The target is bacterial ferrous iron transport protein A, possibly a single domain of it.

Target sequence: MSRSLADLVPGESGLILTIAGDDAIATRILEMGLTPGARVAFVRTAPLGDPLEVEVRGYRLSLRRQDATRVLLDASSGTPPSASGKSNASP

Starting binder, a nanobody (both chains numbered sequentially): EVKLVESGGGLVQPGGSLRLSCAASGSISSFLFIGWYRQTPGKQRDLVADISNSGSLHYGDSVKGRFTISRDNTKNTVYLQMNSLKPEDTAVYYCYGFDSDFEEYWGQGTQVTVSS

Predicted starting complex, target first:
Amino acid sequence: MSRSLADLVPGESGLILTIAGDDAIATRILEMGLTPGARVAFVRTAPLGDPLEVEVRGYRLSLRRQDATRVLLDASSGTPPSASGKSNASP
Amino acid sequence: EVKLVESGGGLVQPGGSLRLSCAASGSISSFLFIGWYRQTPGKQRDLVADISNSGSLHYGDSVKGRFTISRDNTKNTVYLQMNSLKPEDTAVYYCYGFDSDFEEYWGQGTQVTVSS
Repeated sequence: MSRSLADLVPGESGLILTIAGDDAIATRILEMGLTPGARVAFVRTAPLGDPLEVEVRGYRLSLRRQDATRVLLDASSGTPPSASGKSNASP
Repeated sequence: EVKLVESGGGLVQPGGSLRLSCAASGSISSFLFIGWYRQTPGKQRDLVADISNSGSLHYGDSVKGRFTISRDNTKNTVYLQMNSLKPEDTAVYYCYGFDSDFEEYWGQGTQVTVSS
């Protein structure tokens, strides 16, 4: 249905729609600054593909993919960037 | 340079328990994630469990409910309590740290064998 932060690749970004779940993990994700309405960009992954690093609110965070799947992106946020790295929603 | 040293591995019967310890030569509170991976021959290393600097816990699906990770920051030690062990838990268990510079740290590994 919707993409999650775990689905982003280098050069992509997306607008956070909501955080899945109402447990302690969801609370921790919100406390990190991964909140609805924030734009998050993929930066890189560790060599084994996990954890991943993202940029939000002007700073970088590292998180496990298990947690990244909780960060649901707005499907209409300009469509996830293409493999060529273009993701221009007009200002 | 932080070094990670595991202990507590060994041979145990199915249904048994073991407790692994990982002692760090420096502060474990400097790691974003610290915990355990395991590897069986011919496979890549899989996350068993870790704990973040904020206290978030992550478990692999096959160990959830049976294994418990904990840490003692004053002893720079992380623990893995393994209960209800199964033959498929047989592996080399590696202590793992990941810091804010996006660097990985690995221990030397300790063998856990679950066999009757």

Plausible as they may look, all the structures and binding effects here are only computed predictions, not measurements.

## Round 1: S54→R + H58→Y

Where does S54→R + H58→Y land relative to the incumbent, the best design so far?

Prediction: Far below it. In the starting binder's CDR2 loop, S54 makes a backbone hydrogen bond to target R28, while H58 lies against target R64, Q66 and D67 and hydrogen-bonds to D67. The variant has no reliable placement. Arginine may be repelled by R28, or tyrosine may be too long to keep the D67 bond.

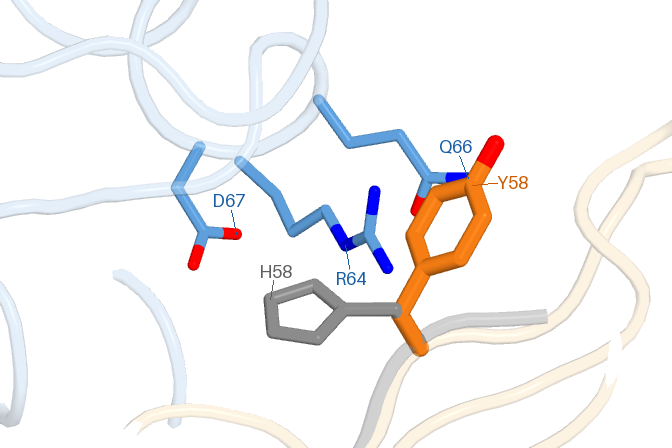
H58→Y overlaid on the earlier pose near target R64, Q66 and D67, with the old side chain gray, the new one orange and target residues blue. The close-ups each come from a single predicted structure, whose polar contacts are dashed; only those that persist from model to model count as bonds in the text.

## Round 2: L57→I + F102→L

Relative to the incumbent, is L57→I + F102→L a tighter or a looser binder?

Prediction: Much looser. Binder L57 has no lasting contact with the target, but F102, in CDR3, rests on target R44, T45, A46 and E53. The variant's position is uncertain. Leucine may cover that patch less well than a flat ring, though the CDR2 mutation could also contribute.

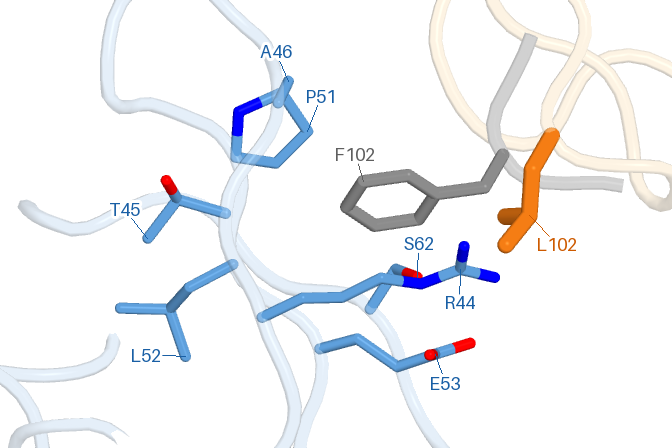
F102→L overlaid on the earlier pose, near target R44, T45, A46 and E53.

## Round 3: S54→Q + H58→W

Would swapping the incumbent for S54→Q + H58→W improve our hit?

Prediction: No, a large setback. No dependable pose replaces the one in which the binder reaches target R28 and D67. Glutamine is uncharged, so repulsion cannot explain this loss. As in round 1, a larger ring replaces H58, which hints that histidine's size and hydrogen bonding suit the site.

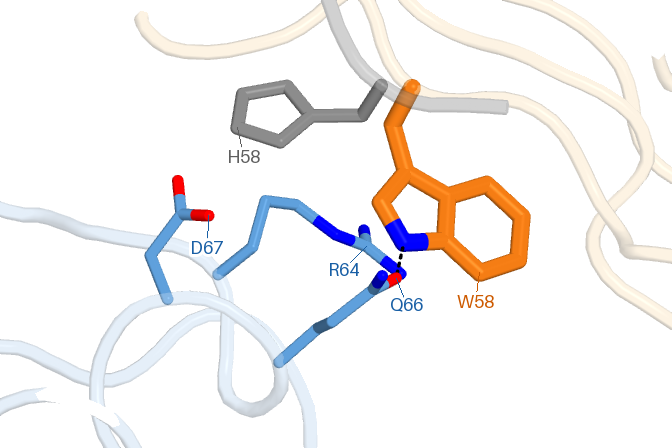
H58→W beside target R64, Q66 and D67.

## Round 4: S56→L + Y59→L + F102→K

Is S56→L + Y59→L + F102→K deleterious to binding?

Prediction: Yes, deleterious. In the incumbent, S56 only grazes target R28, and Y59 makes a backbone hydrogen bond to target Q66. The variant cannot be placed with confidence. Lysine at 102 gives up the ring and could bring positive charge near target R44, but any of the three mutations may be responsible.

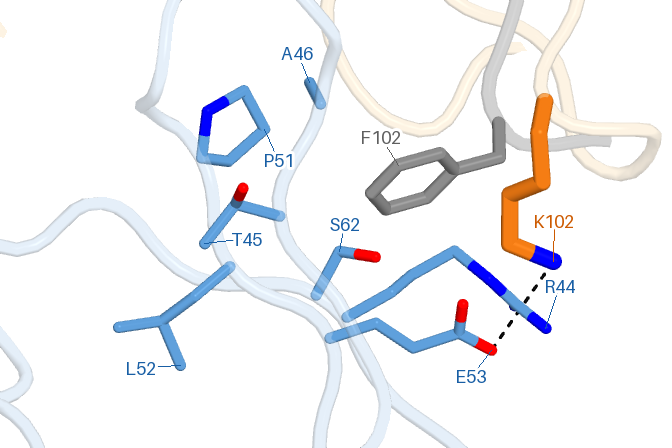
F102→K near target R44, T45, A46 and E53.

## Round 5: H58→Y + F102→W

Where does H58→Y + F102→W land relative to the incumbent?

Prediction: Below it. Both binder positions stay aromatic, yet the variant finds no convincing pose. The larger rings may disturb the hydrogen bond to target D67 or the fit against target R44 to A46. Aromatic character alone seems insufficient at one or both sites.

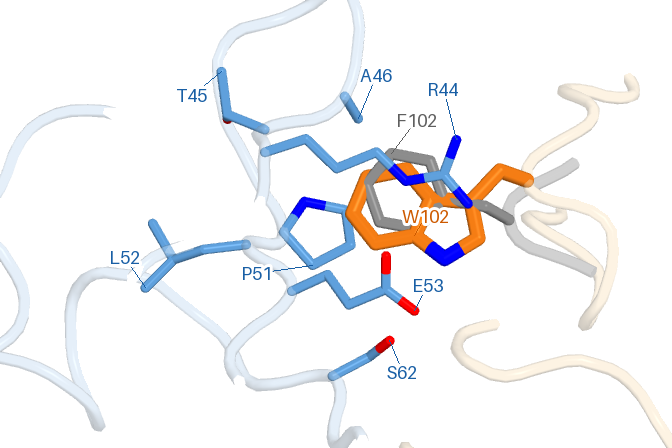
F102→W near target R44, T45, A46 and E53.

## Round 6: F33→Y

Is F33→Y a tighter or a looser binder than the incumbent?

Prediction: Looser. F33, in the binder's CDR1, nestles against target P51, S62, L63 and R64. Tyrosine adds just a hydroxyl, which generally needs a hydrogen-bond partner when buried. With the variant's pose unresolved, the contacts cannot explain why it costs binding in this background.

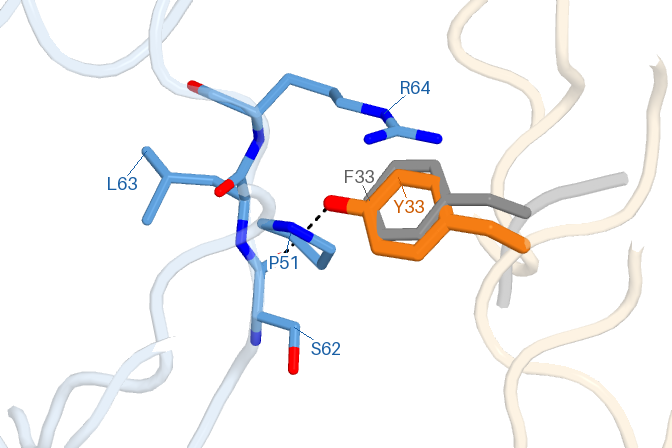
F33→Y beside target P51, S62, L63 and R64.

## Round 7: F33→W + Y59→H + E104→L

Would swapping the incumbent for F33→W + Y59→H + E104→L improve our hit?

Prediction: No, a major setback. The mutations alter the binder residues that meet target P51, Q66 and P47, respectively, and the resulting pose is unreliable. Tryptophan may be too bulky at 33, and leucine removes an acid from CDR3, but their effects cannot be separated from that of H59.

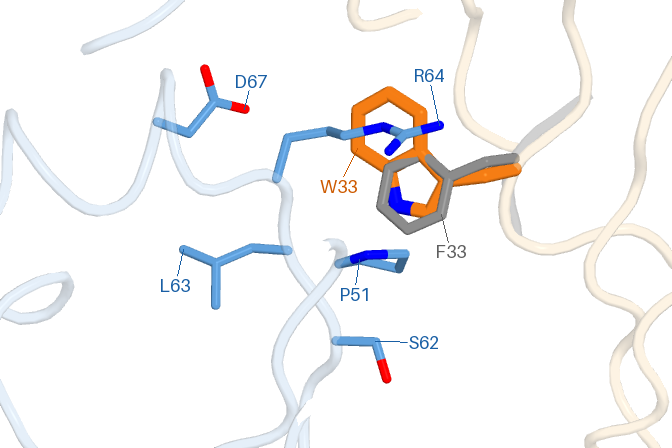
F33→W overlaid on the earlier pose, near target P51, S62, L63 and R64.

## Round 8: S56→R

Is S56→R deleterious to binding?

Prediction: Yes, strongly. Binder S56 only brushes target R28, so there is little contact to lose, yet the variant has no trustworthy placement. The likely problem is what arginine adds: a positive charge beside another. Even a lightly touching position can be sensitive to its neighbor's chemistry.

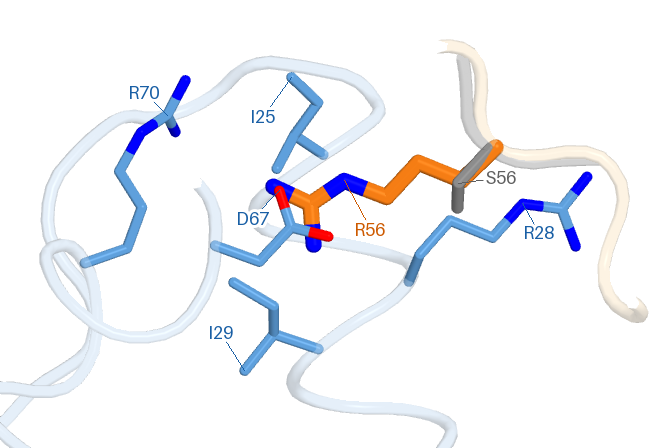
S56→R overlaid on the earlier pose, near target I25, R28, I29, D67 and R70.

## Round 9: F33→M + S56→V

Where does F33→M + S56→V land relative to the incumbent?

Prediction: Far below it, with no clear pose. Methionine keeps binder position 33 hydrophobic but replaces the rigid ring against target P51 with a flexible chain. Valine removes a hydroxyl near target R28. Either change could matter.

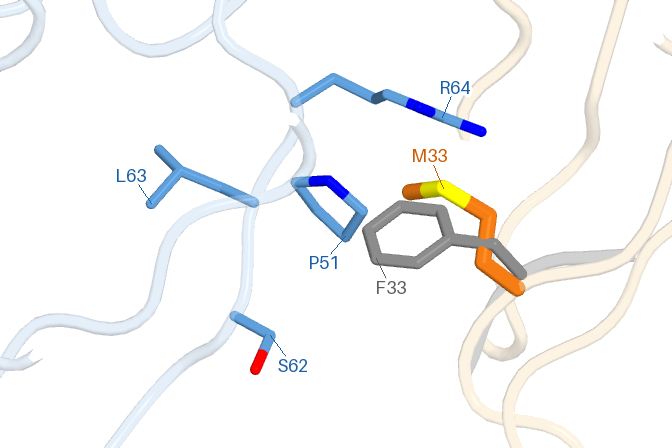
F33→M overlaid on the earlier pose, near target P51, S62, L63 and R64.

## Round 10: F33→L + Y59→F

Is F33→L + Y59→F a tighter or a looser binder than the incumbent?

Prediction: Considerably looser, and its placement is again doubtful. Binder Y59 bonds to target Q66 through backbone, so dropping its hydroxyl looks like the milder change. Suspicion falls on losing the ring at 33, since aromatic faces pack well on prolines such as target P51.

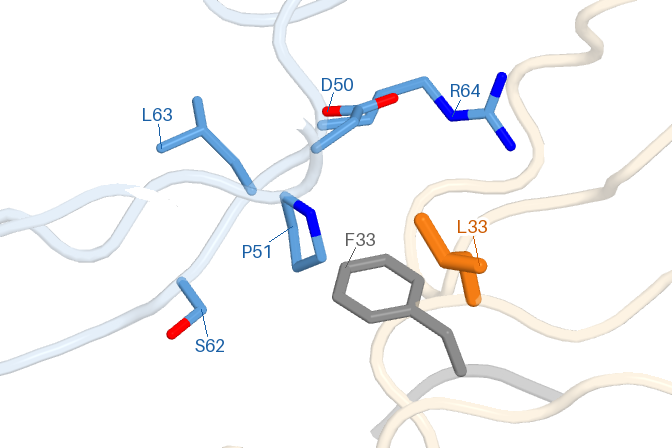
F33→L near target D50, P51, S62, L63 and R64.

## Round 11: F98→L

Would swapping the incumbent for F98→L improve our hit?

Prediction: Yes, an improvement. F98, in CDR3, leans on target P51; leucine keeps that contact and also reaches A46 in the same target loop. Binder D101 gains a backbone hydrogen bond to target R44, and binder F102 spreads onto target L52 and S62. The smaller side chain probably lets CDR3 settle closer. This variant becomes the incumbent.

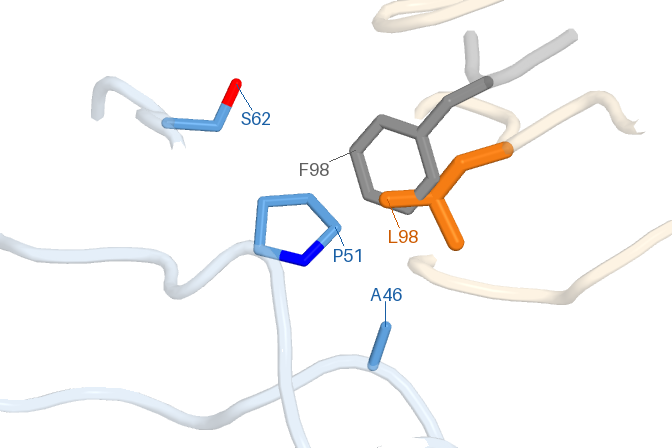
F98→L beside target A46, P51 and S62.

## Round 12: D50→F

Is D50→F deleterious to binding?

Prediction: Yes, severely. D50, in the binder's CDR2, forms a salt bridge with target R64. Phenylalanine cannot pair with that charge and adds bulk, and the variant has no credible pose. The salt bridge appears to be an anchor.

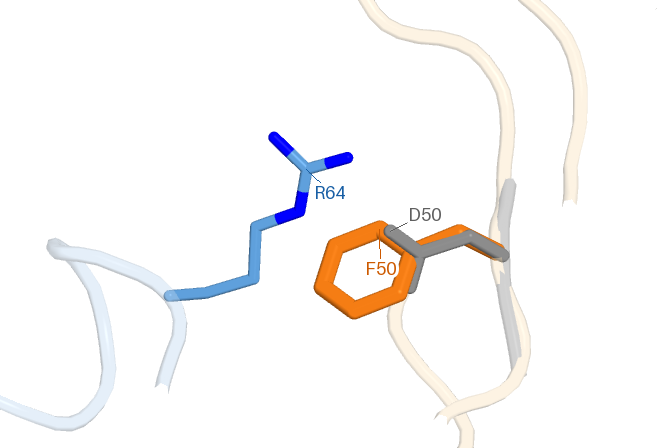
D50→F overlaid on the earlier pose, beside target R64.

## Round 13: S54→D + S56→Y + E104→D

Where does S54→D + S56→Y + E104→D land relative to the incumbent?

Prediction: Above it. In the incumbent, S54 scarcely touches target R28, while S56 hydrogen-bonds to it. Now D54 forms a salt bridge with R28, and Y56 trades the hydrogen bond for packing against R28 and I25 on the target helix. D104 keeps the contact with target P47 but loses E104's hydrogen bond to the target's L48 backbone. An acid and a ring both suit arginine, which plausibly explains the gain, though neither is tested alone. All three mutations carry forward.

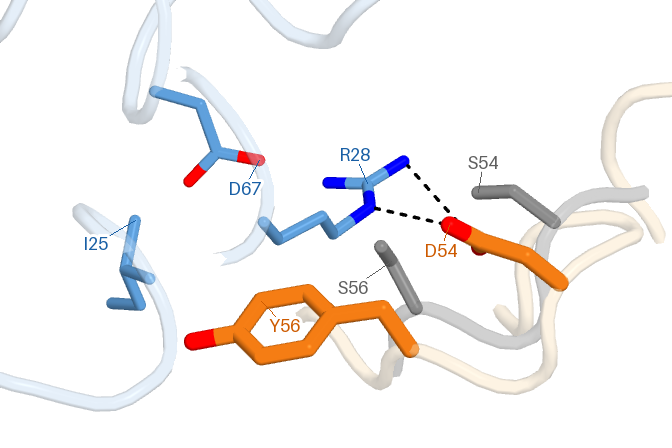
S54→D and S56→Y near target I25, R28 and D67.

## Round 14: I28→L + Y56→F + S100→R

Is I28→L + Y56→F + S100→R a tighter or a looser binder than the incumbent?

Prediction: Neither; affinity roughly matches. Binder position 28 makes no steady contact either way, and R100 only skims target R44 and E53, much as S100 skims R44. F56 leaves target I25 but keeps R28 and reaches I29, M32 and D67. Binder D54 also meets M32, and binder G55 gains a backbone hydrogen bond to R28. These added contacts bring no clear computed benefit, so the incumbent stays.

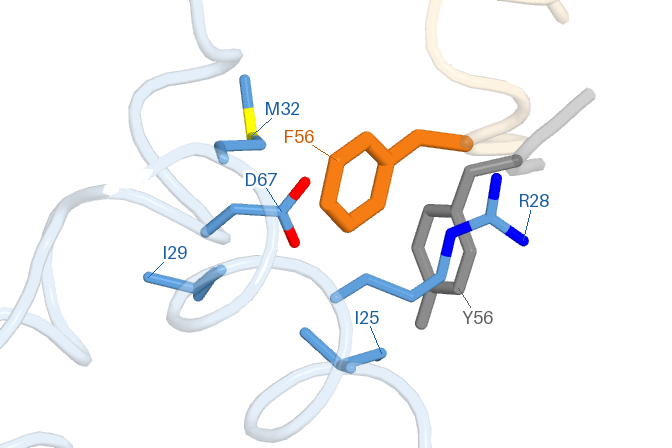
Y56→F among target I25, R28, I29, M32 and D67.

## Round 15: D50→G

Would swapping the incumbent for D50→G improve our hit?

Prediction: No, a setback. The salt bridge to target R64 disappears, G50 holds no stable contact, and the binder adopts a different pose. Both a bulky replacement and a tiny one lose ground, suggesting that the negative charge itself matters.

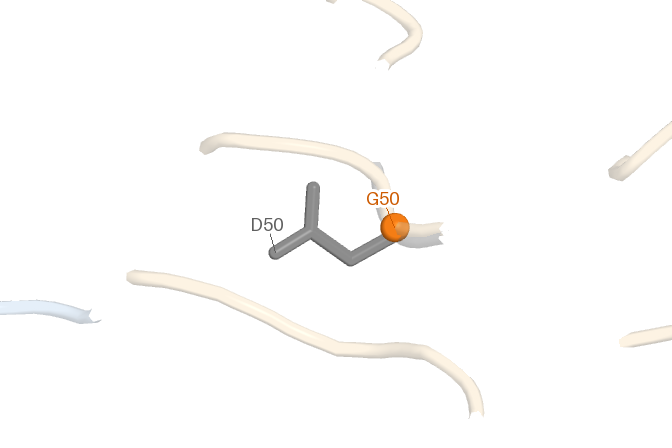
D50→G with the old binder overlaid on the new pose, and no target residue close enough to draw.

## Round 16: F33→Y + S52→Q

Is F33→Y + S52→Q deleterious to binding?

Prediction: No; it is advantageous. Binder Y33 still packs on target P51 and S62, and exchanges packing on L63 and R64 for hydrogen bonds to S62 and the backbones of S62 and L63. In CDR2, Q52 keeps the hydrogen bond that S52 makes to target R28 and adds one to the S62 backbone. Since F33→Y alone loses in round 6, the gain may depend on Q52, on the mutations adopted since, or on both. The pair joins the incumbent.

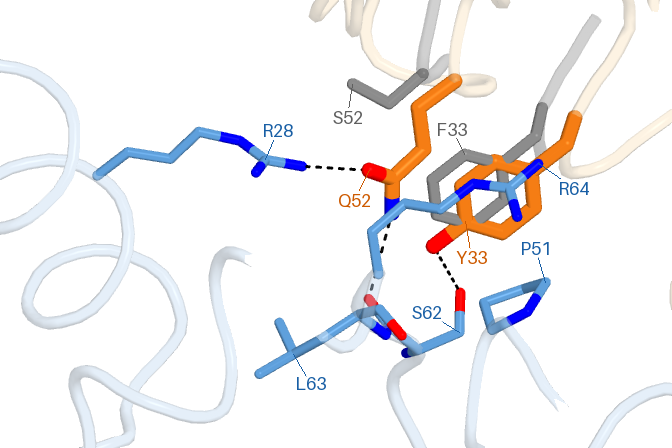
F33→Y and S52→Q near target R28, P51, S62, L63 and R64.

## Round 17: L32→F

Where does L32→F land relative to the incumbent?

Prediction: Far below it. L32, in CDR1, makes only glancing contact with target S62, whereas phenylalanine presses against R60, L61 and S62. The larger contact does not explain the loss, although a ring here might disturb the seating of neighboring binder Y33.

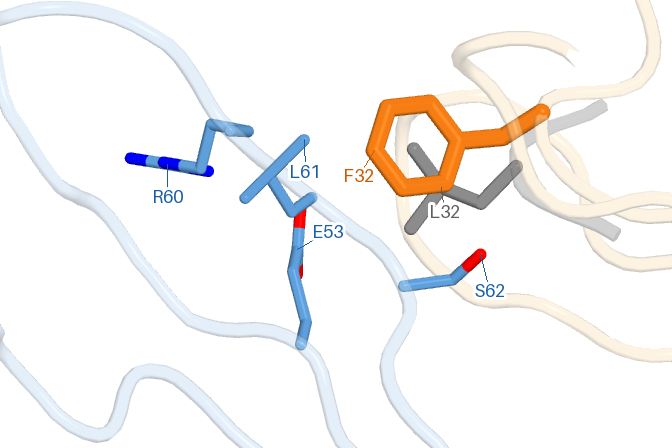
L32→F with the old binder overlaid on the new pose, near target E53, R60, L61 and S62.

## Round 18: Y33→T + Y56→F + D104→E

Is Y33→T + Y56→F + D104→E a tighter or a looser binder than the incumbent?

Prediction: Much looser. Binder T33 hardly reaches target P51 and R64, and tyrosine's hydrogen bonds vanish. So do those from binder Q52 to the target's S62 backbone and from binder S100 to target R44. F56 adds target I25 to its R28 contact, and E104 regains packing and a backbone hydrogen bond at target L48. Both residues appear in earlier well-placed designs, making threonine the likeliest cause.

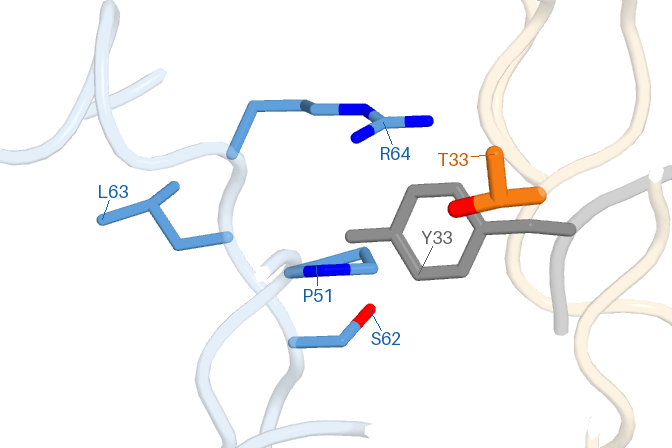
Y33→T near target P51, S62, L63 and R64.

## What the predictions favor

The best design comes from round 16 and carries F33→Y + S52→Q + S54→D + S56→Y + F98→L + E104→D. It has a confidently modelled interface and is predicted to bind far better than the start.

Final sequence: EVKLVESGGGLVQPGGSLRLSCAASGSISSFLYIGWYRQTPGKQRDLVADIQNDGYLHYGDSVKGRFTISRDNTKNTVYLQMNSLKPEDTAVYYCYGLDSDFEDYWGQGTQVTVSS

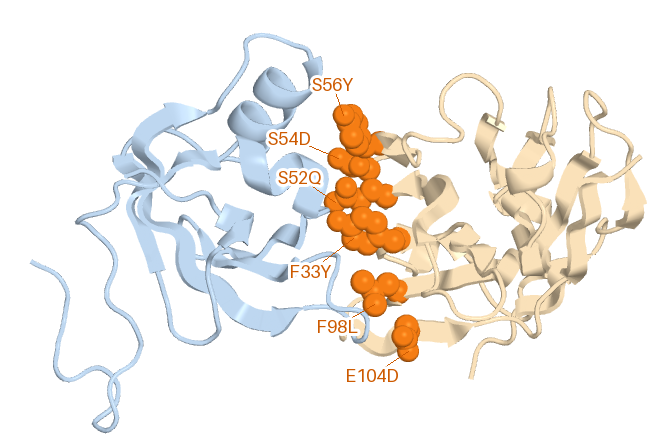
The final complex, with the target pale blue, the binder pale orange and side chains that differ from the start as orange spheres.

The predictions favor meeting the target's arginines with acids. Binder D50 pairs with target R64, supported by framework Y37 and L47. Binder D54 pairs with target R28, flanked by a hydrogen bond from Q52 and a ring at 56.

Against target P51 and S62, they favor a six-membered ring at binder position 33, with tyrosine preferred in the final setting alongside Q52. Histidine at 58 supplies the hydrogen bond to target D67. In CDR3, a compact leucine at 98 and phenylalanine at 102 cover the target surface from R44 to E53, aided by backbone hydrogen bonds from S100 and D101 to R44. Binder D104 rests on target P47, and framework Y37 and W106 on target L48.

The predictions disfavor losing the acid at binder position 50, placing arginine at 56, or adding a ring at 32. Variants with a non-aromatic residue or tryptophan at 33, larger rings at 58, or replacements for F102 also fare worse, though always in combination with other mutations. Extra contact alone is a poor guide: the modelled gains come with well-matched charge, shape and hydrogen bonding.